The target is a DUF2750 domain-containing protein from Alcanivoracaceae: MTYSLDSTQLRKAMSLPADERYDYFVKQAVTHNEIWSLAQGDDWVALRAEDEECLPVWPHPDMAAAWAGDDWAGYSPAVIHLDVWLERWLPGMTDDETSVAIMPGDDDESVVVSPGELQQSLVAAMLEIKPKKG

The starting design is a 79-residue minibinder: SEEETIREKMRELMERLKDGGSPRLVRFLRRLMDEYDDESLERFFAEAEYNRRDRRILHFRGVRRDFSDFSGFPFDEER

This is the structural model for those sequences.
Amino acid sequence: MTYSLDSTQLRKAMSLPADERYDYFVKQAVTHNEIWSLAQGDDWVALRAEDEECLPVWPHPDMAAAWAGDDWAGYSPAVIHLDVWLERWLPGMTDDETSVAIMPGDDDESVVVSPGELQQSLVAAMLEIKPKKG
Amino acid sequence: SEEETIREKMRELMERLKDGGSPRLVRFLRRLMDEYDDESLERFFAEAEYNRRDRRILHFRGVRRDFSDFSGFPFDEER
């Protein structure tokens, strides 16, 4: 059972600027130990931006579903638990040269990071290392 | 004041995770600690702070496609 997220919280989060959605995603992922993407059986959504192939991820299934809309009918939110994400997916994505698109929102934009950079951010958040703002 | 090293923080996290029954995360952190020496771990998180300031934001208009090629990514049911 995943944590609750009402429609107001969903709309607010999905309307944040992309940089703020990245920080939000990292915080939620380490708090709840869940990474969500979109899948149909064994097939997962992939996106291209410029010459870069990306896996989109969200911290909650309702956010992935809201983004998917009609364009990805037949795909459903699928969870990757944080431990599996760190141990298996990020290394495999490094080997495949696949980047991560963090929490695509209403603006069809997202921060795109390498698997190694995302690992750094997630581990830093798990260790409660706070970057300074300003 | 003197701050804990990254390795010390990782050891403390591993102890909390052992109490919470998260053996896969403990194994992951141990591998990370074995892969990097102390200077490399410190540089690792210094780079994360730098990369936070230099994030790439990309627009996906017109490039959304499903790729069956991703069907090969493993995910395990080791629970």

The binder's helices lie against target helices bearing acidic D83 and E87 and hydrophobic V123, M126 and L127. A binder strand pairs with the target's strand at S110 and V112, and the tail reaches target W89. All structures and changes in binding here come from computation, not experiment.

Mutations are always in the binder. Each candidate is compared with the baseline, the best design so far.

## Candidate 1: helix, strand and tail

What do F28I, V63D and E78W do? F28 touches target L86, Q119 and V123, V63 grazes target L47 and R48, and E78 has no stable partner.

Prediction: Affinity is essentially unchanged. W78 finds the target's W89 patch, while I28 gives up Q119 and V123 for E87. Gains and losses may cancel.

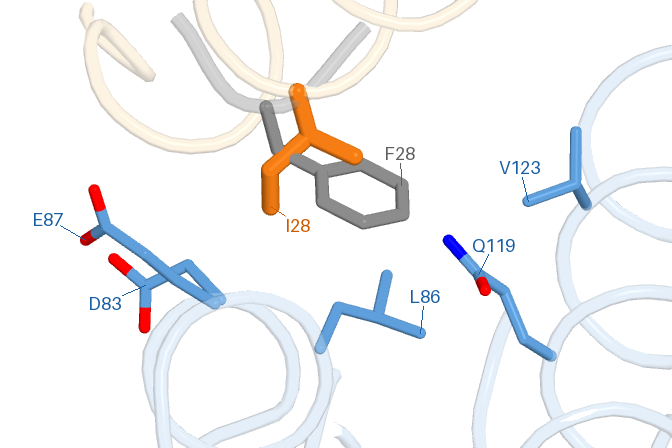
F28I near target L86, E87 and V123, with the old side chain gray, the new one orange and target residues blue. Dashes in these pictures mark polar contacts in a single prediction; the text follows the consensus of the predictions, so the two can differ.

## Candidate 2: neighbors on the strand

How about R56F and I57N? R56 forms a salt bridge with target E52, and I57 contacts target A18, E109 and V111.

Prediction: The pair scores level with the baseline. The binder shifts and loses that bridge, but F56 hydrogen-bonds through its backbone to target S110. Strand pairing may matter more here than side chains.

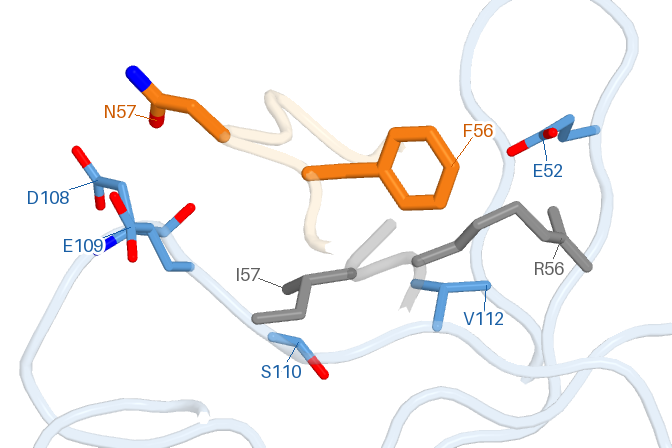
R56F and I57N near target E52, S110 and V112, with the old binder overlaid on the new pose.

## Candidate 3: a charge reversal

What if R56E reverses the charge facing target E52, while F67Y alters a ring touching target A46 and E53?

Prediction: Binding is computed to hold steady. Y67 retains A46, and E56 keeps its backbone bond to target V112 despite the nearby like charge. The salt bridge looks dispensable.

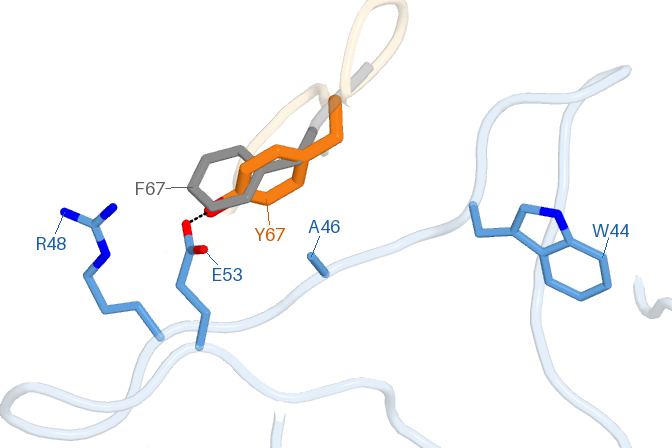
F67Y near target A46 and E53.

## Candidate 4: positions 44 and 58

What comes of F44Y and L58A? F44 rests on target Q120, and L58 on target A49 and V112.

Prediction: Neither gain nor loss emerges. Y44 adds a hydrogen bond to target Q119. A58 sheds its side-chain contacts but keeps a backbone bond to target S110, perhaps the essential part.

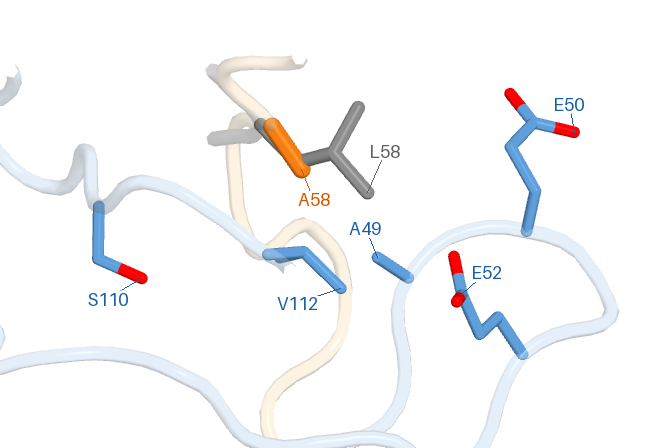
L58A near target A49, S110 and V112.

## Candidate 5: two loops

What happens with A48G and E77N? A48 touches target Q120, while E77 has no lasting contact.

Prediction: Predicted affinity rises, and both mutations join the baseline. Neither new residue holds the target, though binder I6 now reaches target L127. Glycine's flexibility or one less charge near an acidic target might help, but the contacts leave the gain unexplained.

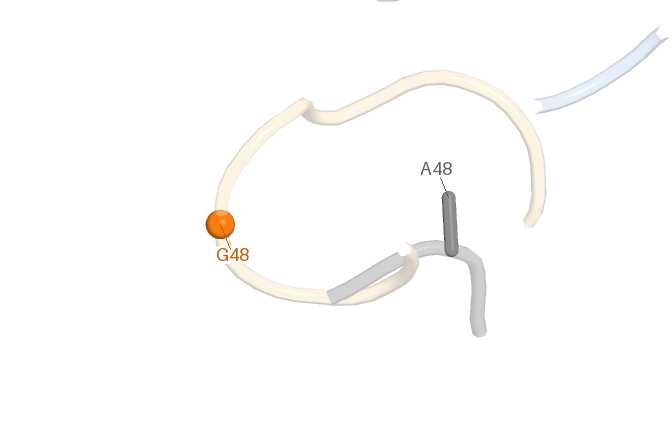
A48G, with the old binder overlaid on the new pose and no target residue close enough to draw.

## Candidate 6: the second helix

How do L25K and R31N fare? L25 lies against target D83 and M126, and R31 pairs with target E87.

Prediction: Together they are predicted to diminish binding. K25 hydrogen-bonds to target N33 but leaves M126, and N31 loses contact. Either the lost hydrophobic contact or the shortened arginine could be responsible.

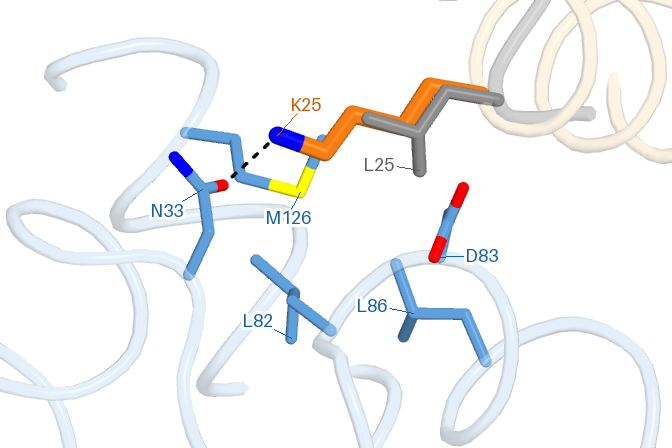
L25K near target N33, D83 and M126.

## Candidate 7: two aromatics

What about L25W, beside target D83 and M126, with F73Y, at a ring touching target L55, W89 and M93?

Prediction: This is a far poorer predicted binder. The model cannot place it reliably, so there are no new contacts to interpret. Tryptophan may be too bulky, though F73Y could contribute.

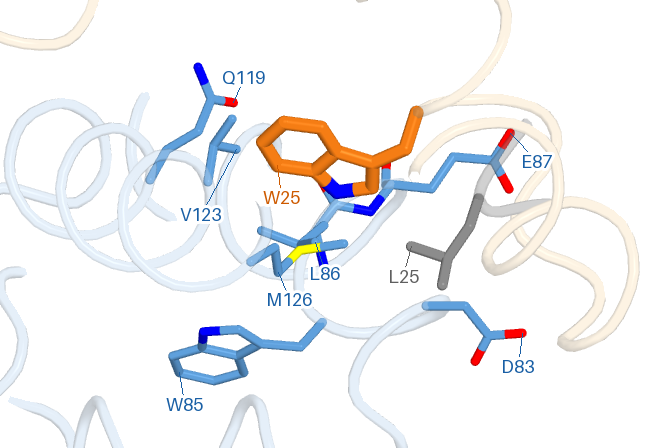
L25W near target D83, L86 and M126, with the variant overlaid on the earlier pose.

## Candidate 8: positions 25, 65 and 73

What if L25F and F73R alter those same sites, and R65V replaces an arginine brushing target W72?

Prediction: The candidate scores below the baseline. F25 moves toward target L86 and V123, and binder R24 loses its bridge to target D83. R73 detaches, as might be expected of a charge facing a hydrophobic patch.

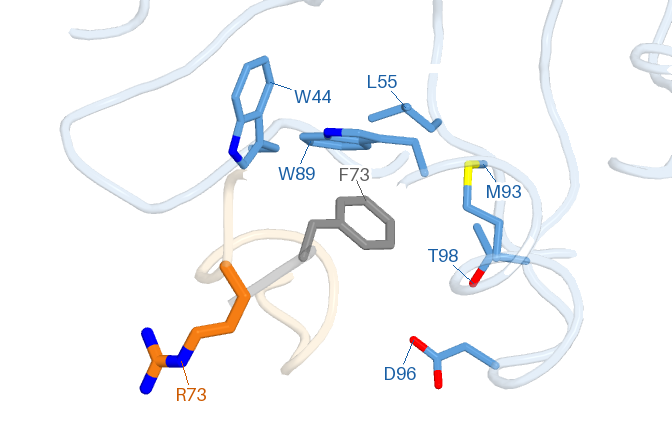
F73R near target L55, W89 and M93.

## Candidate 9: three smaller residues

What follows from F44M, F45V and L58A? Both phenylalanines touch target Q120, F45 also meets target V123, and L58 covers target A49 and V112.

Prediction: The trio is computed to be unfavorable. The binder moves, M44 only skims Q120, and V45 turns to target A124 and L127. L58A was tolerated in candidate 4, so the lost rings are likelier causes.

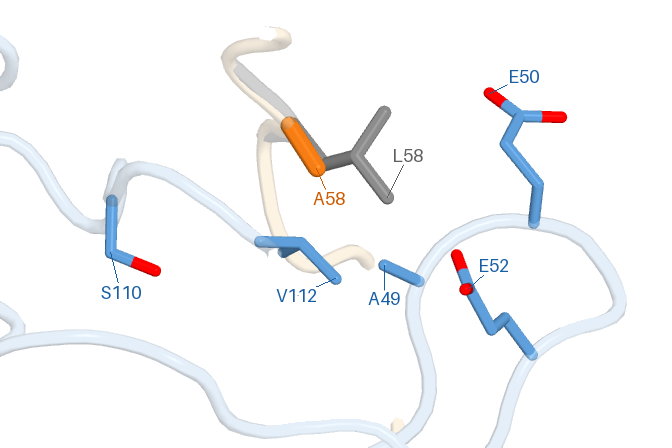
L58A near target A49, E52 and V112.

## Candidate 10: methionine and rings

How do M10Y and F73M compare? M10 contacts target L127, and F73 spans target L55, W89 and M93.

Prediction: Predicted affinity falls sharply. Y10 adds target V123, but binder I6 loses L127, and M73 retains only W89. Crowding at 10 or thinner coverage at 73 may be responsible.

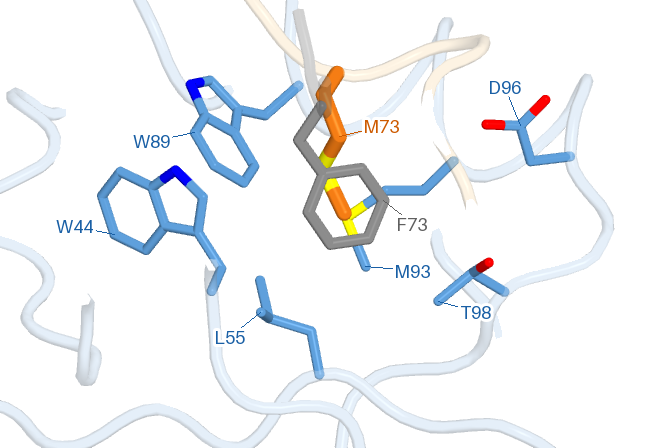
F73M near target L55, W89 and M93.

## Candidate 11: positions 31, 46 and 65

What do R31M, A46T and R65K bring? R31 bridges to target E87, binder A46 has no partner, and R65 grazes target W72.

Prediction: The result is a poorer predicted binder. K65 gains a salt bridge to target D71 and T46 brushes target K132, but M31 disengages. As in candidate 6, losing this arginine may be costly.

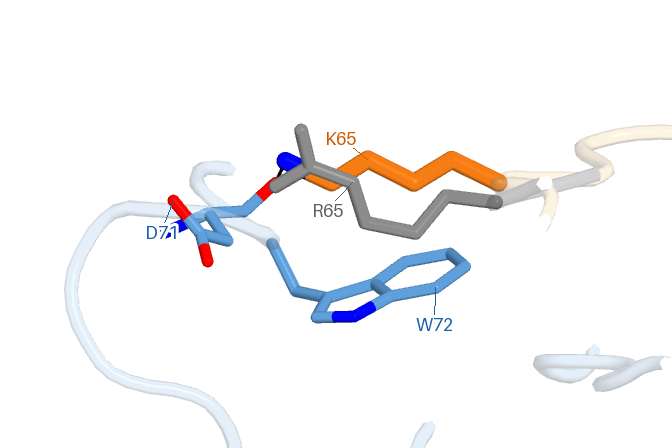
R65K near target D71 and W72.

## Candidate 12: first helix and strand

What about I6A, L13A and L58R? I6 and L13 touch target L127, L13 also meets target M126, and L58 contacts target A49 and V112.

Prediction: Computed affinity falls. R58 keeps its contacts and adds a bridge to target E52, but the binder repositions. The alanines probably cover the hydrophobic patch too thinly.

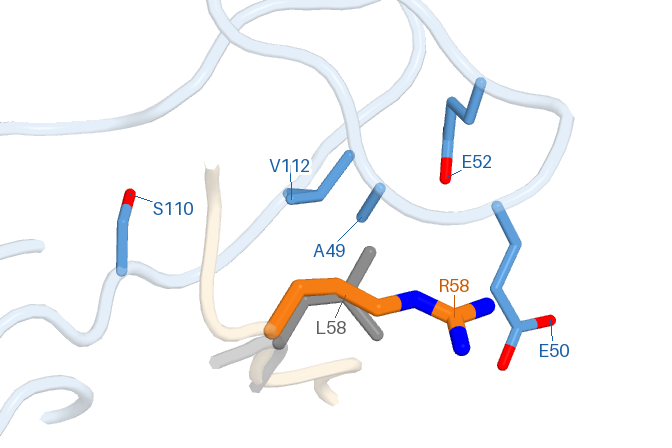
L58R near target A49, E52 and V112.

## Candidate 13: positions 24, 70 and 76

How do R24H, F70I and D76V perform? R24 bridges to target D83 and E87, F70 touches target A46 and T98, and D76 meets target V84.

Prediction: They score far below the baseline. I70 and V76 find target W44, but H24 loses both bridges as the binder shifts. Shorter and mostly neutral, histidine seems ill suited to this acidic pair.

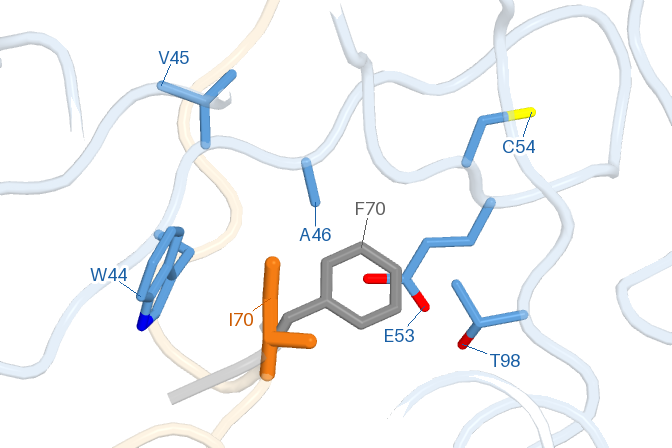
F70I near target W44, A46 and T98.

## Candidate 14: along the tail

What if D76V comes with R65K and F70N instead? The original residues touch target V84 (D76), W72 (R65), and A46 and T98 (F70).

Prediction: Modelled affinity stays about the same. N70 lets go, K65 makes a backbone bond to target A46, and V76 meets target W44 and W89. Tolerance here points toward R24H as candidate 13's problem.

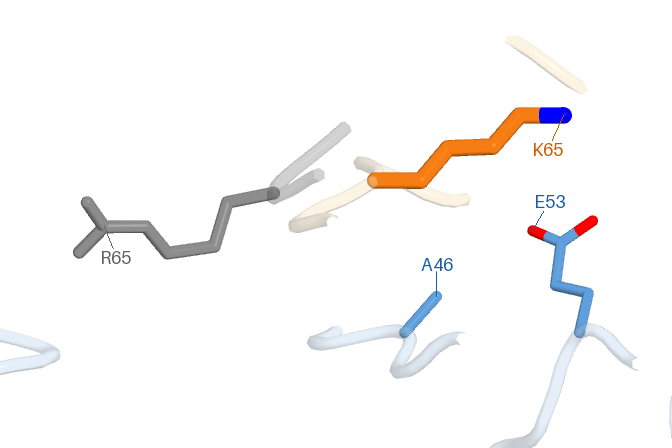
R65K near target A46 and E53, with the old binder overlaid on the new pose.

## Candidate 15: three phenylalanines

What happens with F28V, F60V and F75Y? F28 contacts target L86, Q119 and V123, F60 touches target L47, A49 and A101, and F75 meets target W89.

Prediction: The set is predicted to boost binding and becomes the baseline. V28 sits against target L86 and E87. Y75 spreads across target R88, W89, G92 and M93 and hydrogen-bonds to target D96.

The binder resettles, with R61 and V63 forming backbone bonds to target R48 and A46. The smaller V60 may permit this pairing, but no mutation can be credited alone.

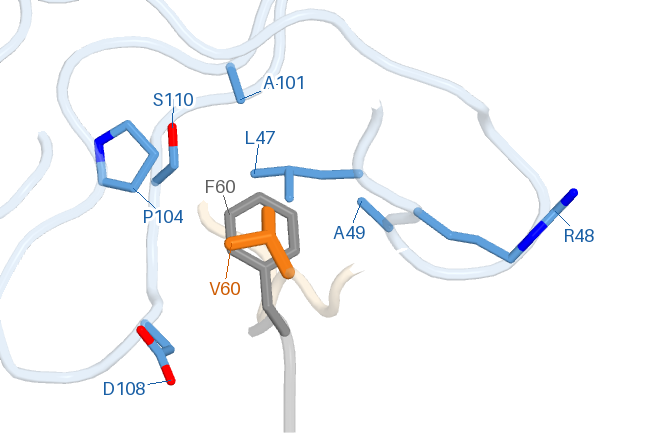
F60V near target L47, P104 and D108.

## Candidate 16: two arginines

What do R24H and R31V do? R24 bridges to target D83 and E87, while R31 now hydrogen-bonds to target Q119 and the backbone of L86.

Prediction: Predicted affinity drops steeply. H24 keeps a backbone bond to E87 but neither bridge, V31 loses contact, and binder L25 leaves target M126. The arginines probably hold this helix in place.

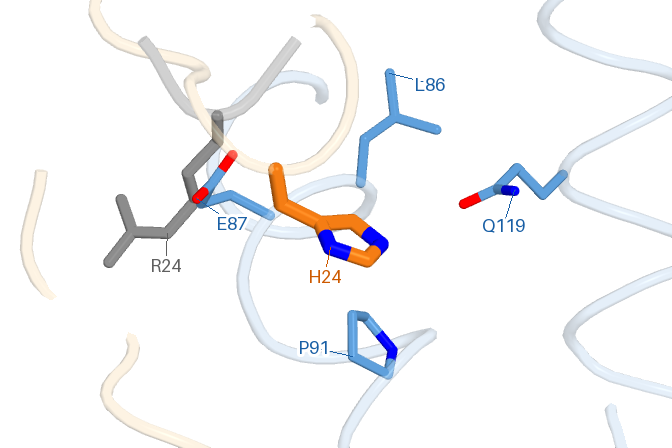
R24H near target E87 and P91, with the old binder overlaid on the new pose.

## Candidate 17: three arginines

How about R27E, R56K and R64L? R27 pairs with target E87, R56 with target E52, and R64 has no stable partner.

Prediction: The combination is computed to be strongly unfavorable. K56 preserves its bridge, but E27 disengages and binder R24 loses target D83. Repulsion between E27 and the acidic helix is a plausible cause.

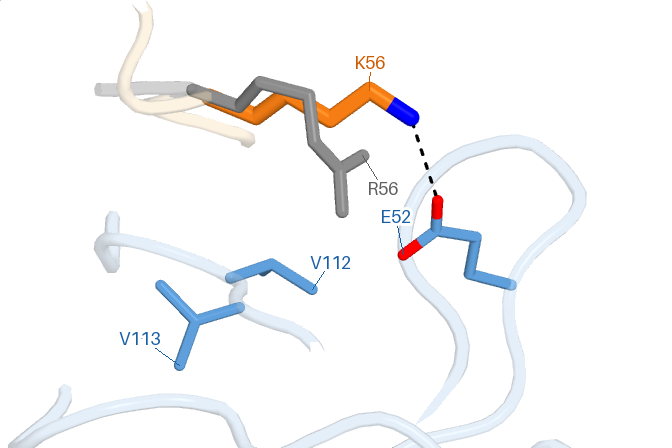
R56K near target E52 and V112.

## Candidate 18: positions 27, 32 and 59

What comes of R27I, L32A and H59R? R27 bridges to target E87, L32 touches target V123, and H59 hydrogen-bonds to target D108's backbone.

Prediction: This variant scores far below the baseline. I27 touches E87 without a complementary charge, A32 loses contact, and R59 makes only glancing ones. Any of these losses could matter.

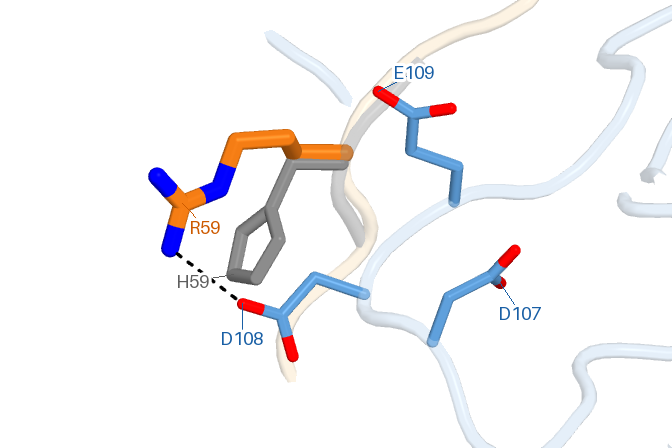
H59R near target D107, D108 and E109.

## What the target wants

The best design is candidate 15, carrying F28V, A48G, F60V, F75Y and E77N: SEEETIREKMRELMERLKDGGSPRLVRVLRRLMDEYDDESLERFFAEGEYNRRDRRILHVRGVRRDFSDFSGFPYDNER

It is a far better predicted binder than the start, with a confidently modelled interface.

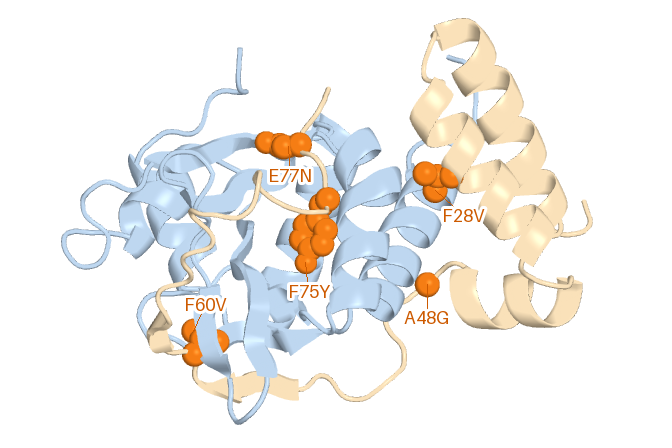
The final complex, with the target pale blue, the binder pale orange and mutated side chains as orange spheres.

Most mutations came in groups, so single-position advice is inference. The predictions favor arginines at binder positions 24 and 27, facing target D83 and E87, and at 31, facing target Q119. They favor hydrophobic side chains at 6, 10, 13, 25 and 32 against target V123, M126 and L127, and aromatic rings at 44 and 45.

Along binder residues 56 to 63, backbone pairing appears to count most, with varied side chains tolerated at 56. The best model combines valines at 28 and 60, phenylalanine at 73 and a tyrosine at 75 that reaches target D96.

The predictions argue against removing or reversing the second helix's positive charges, putting bulk or charge at 25, trimming the hydrophobic helix contacts to alanine, and replacing F73.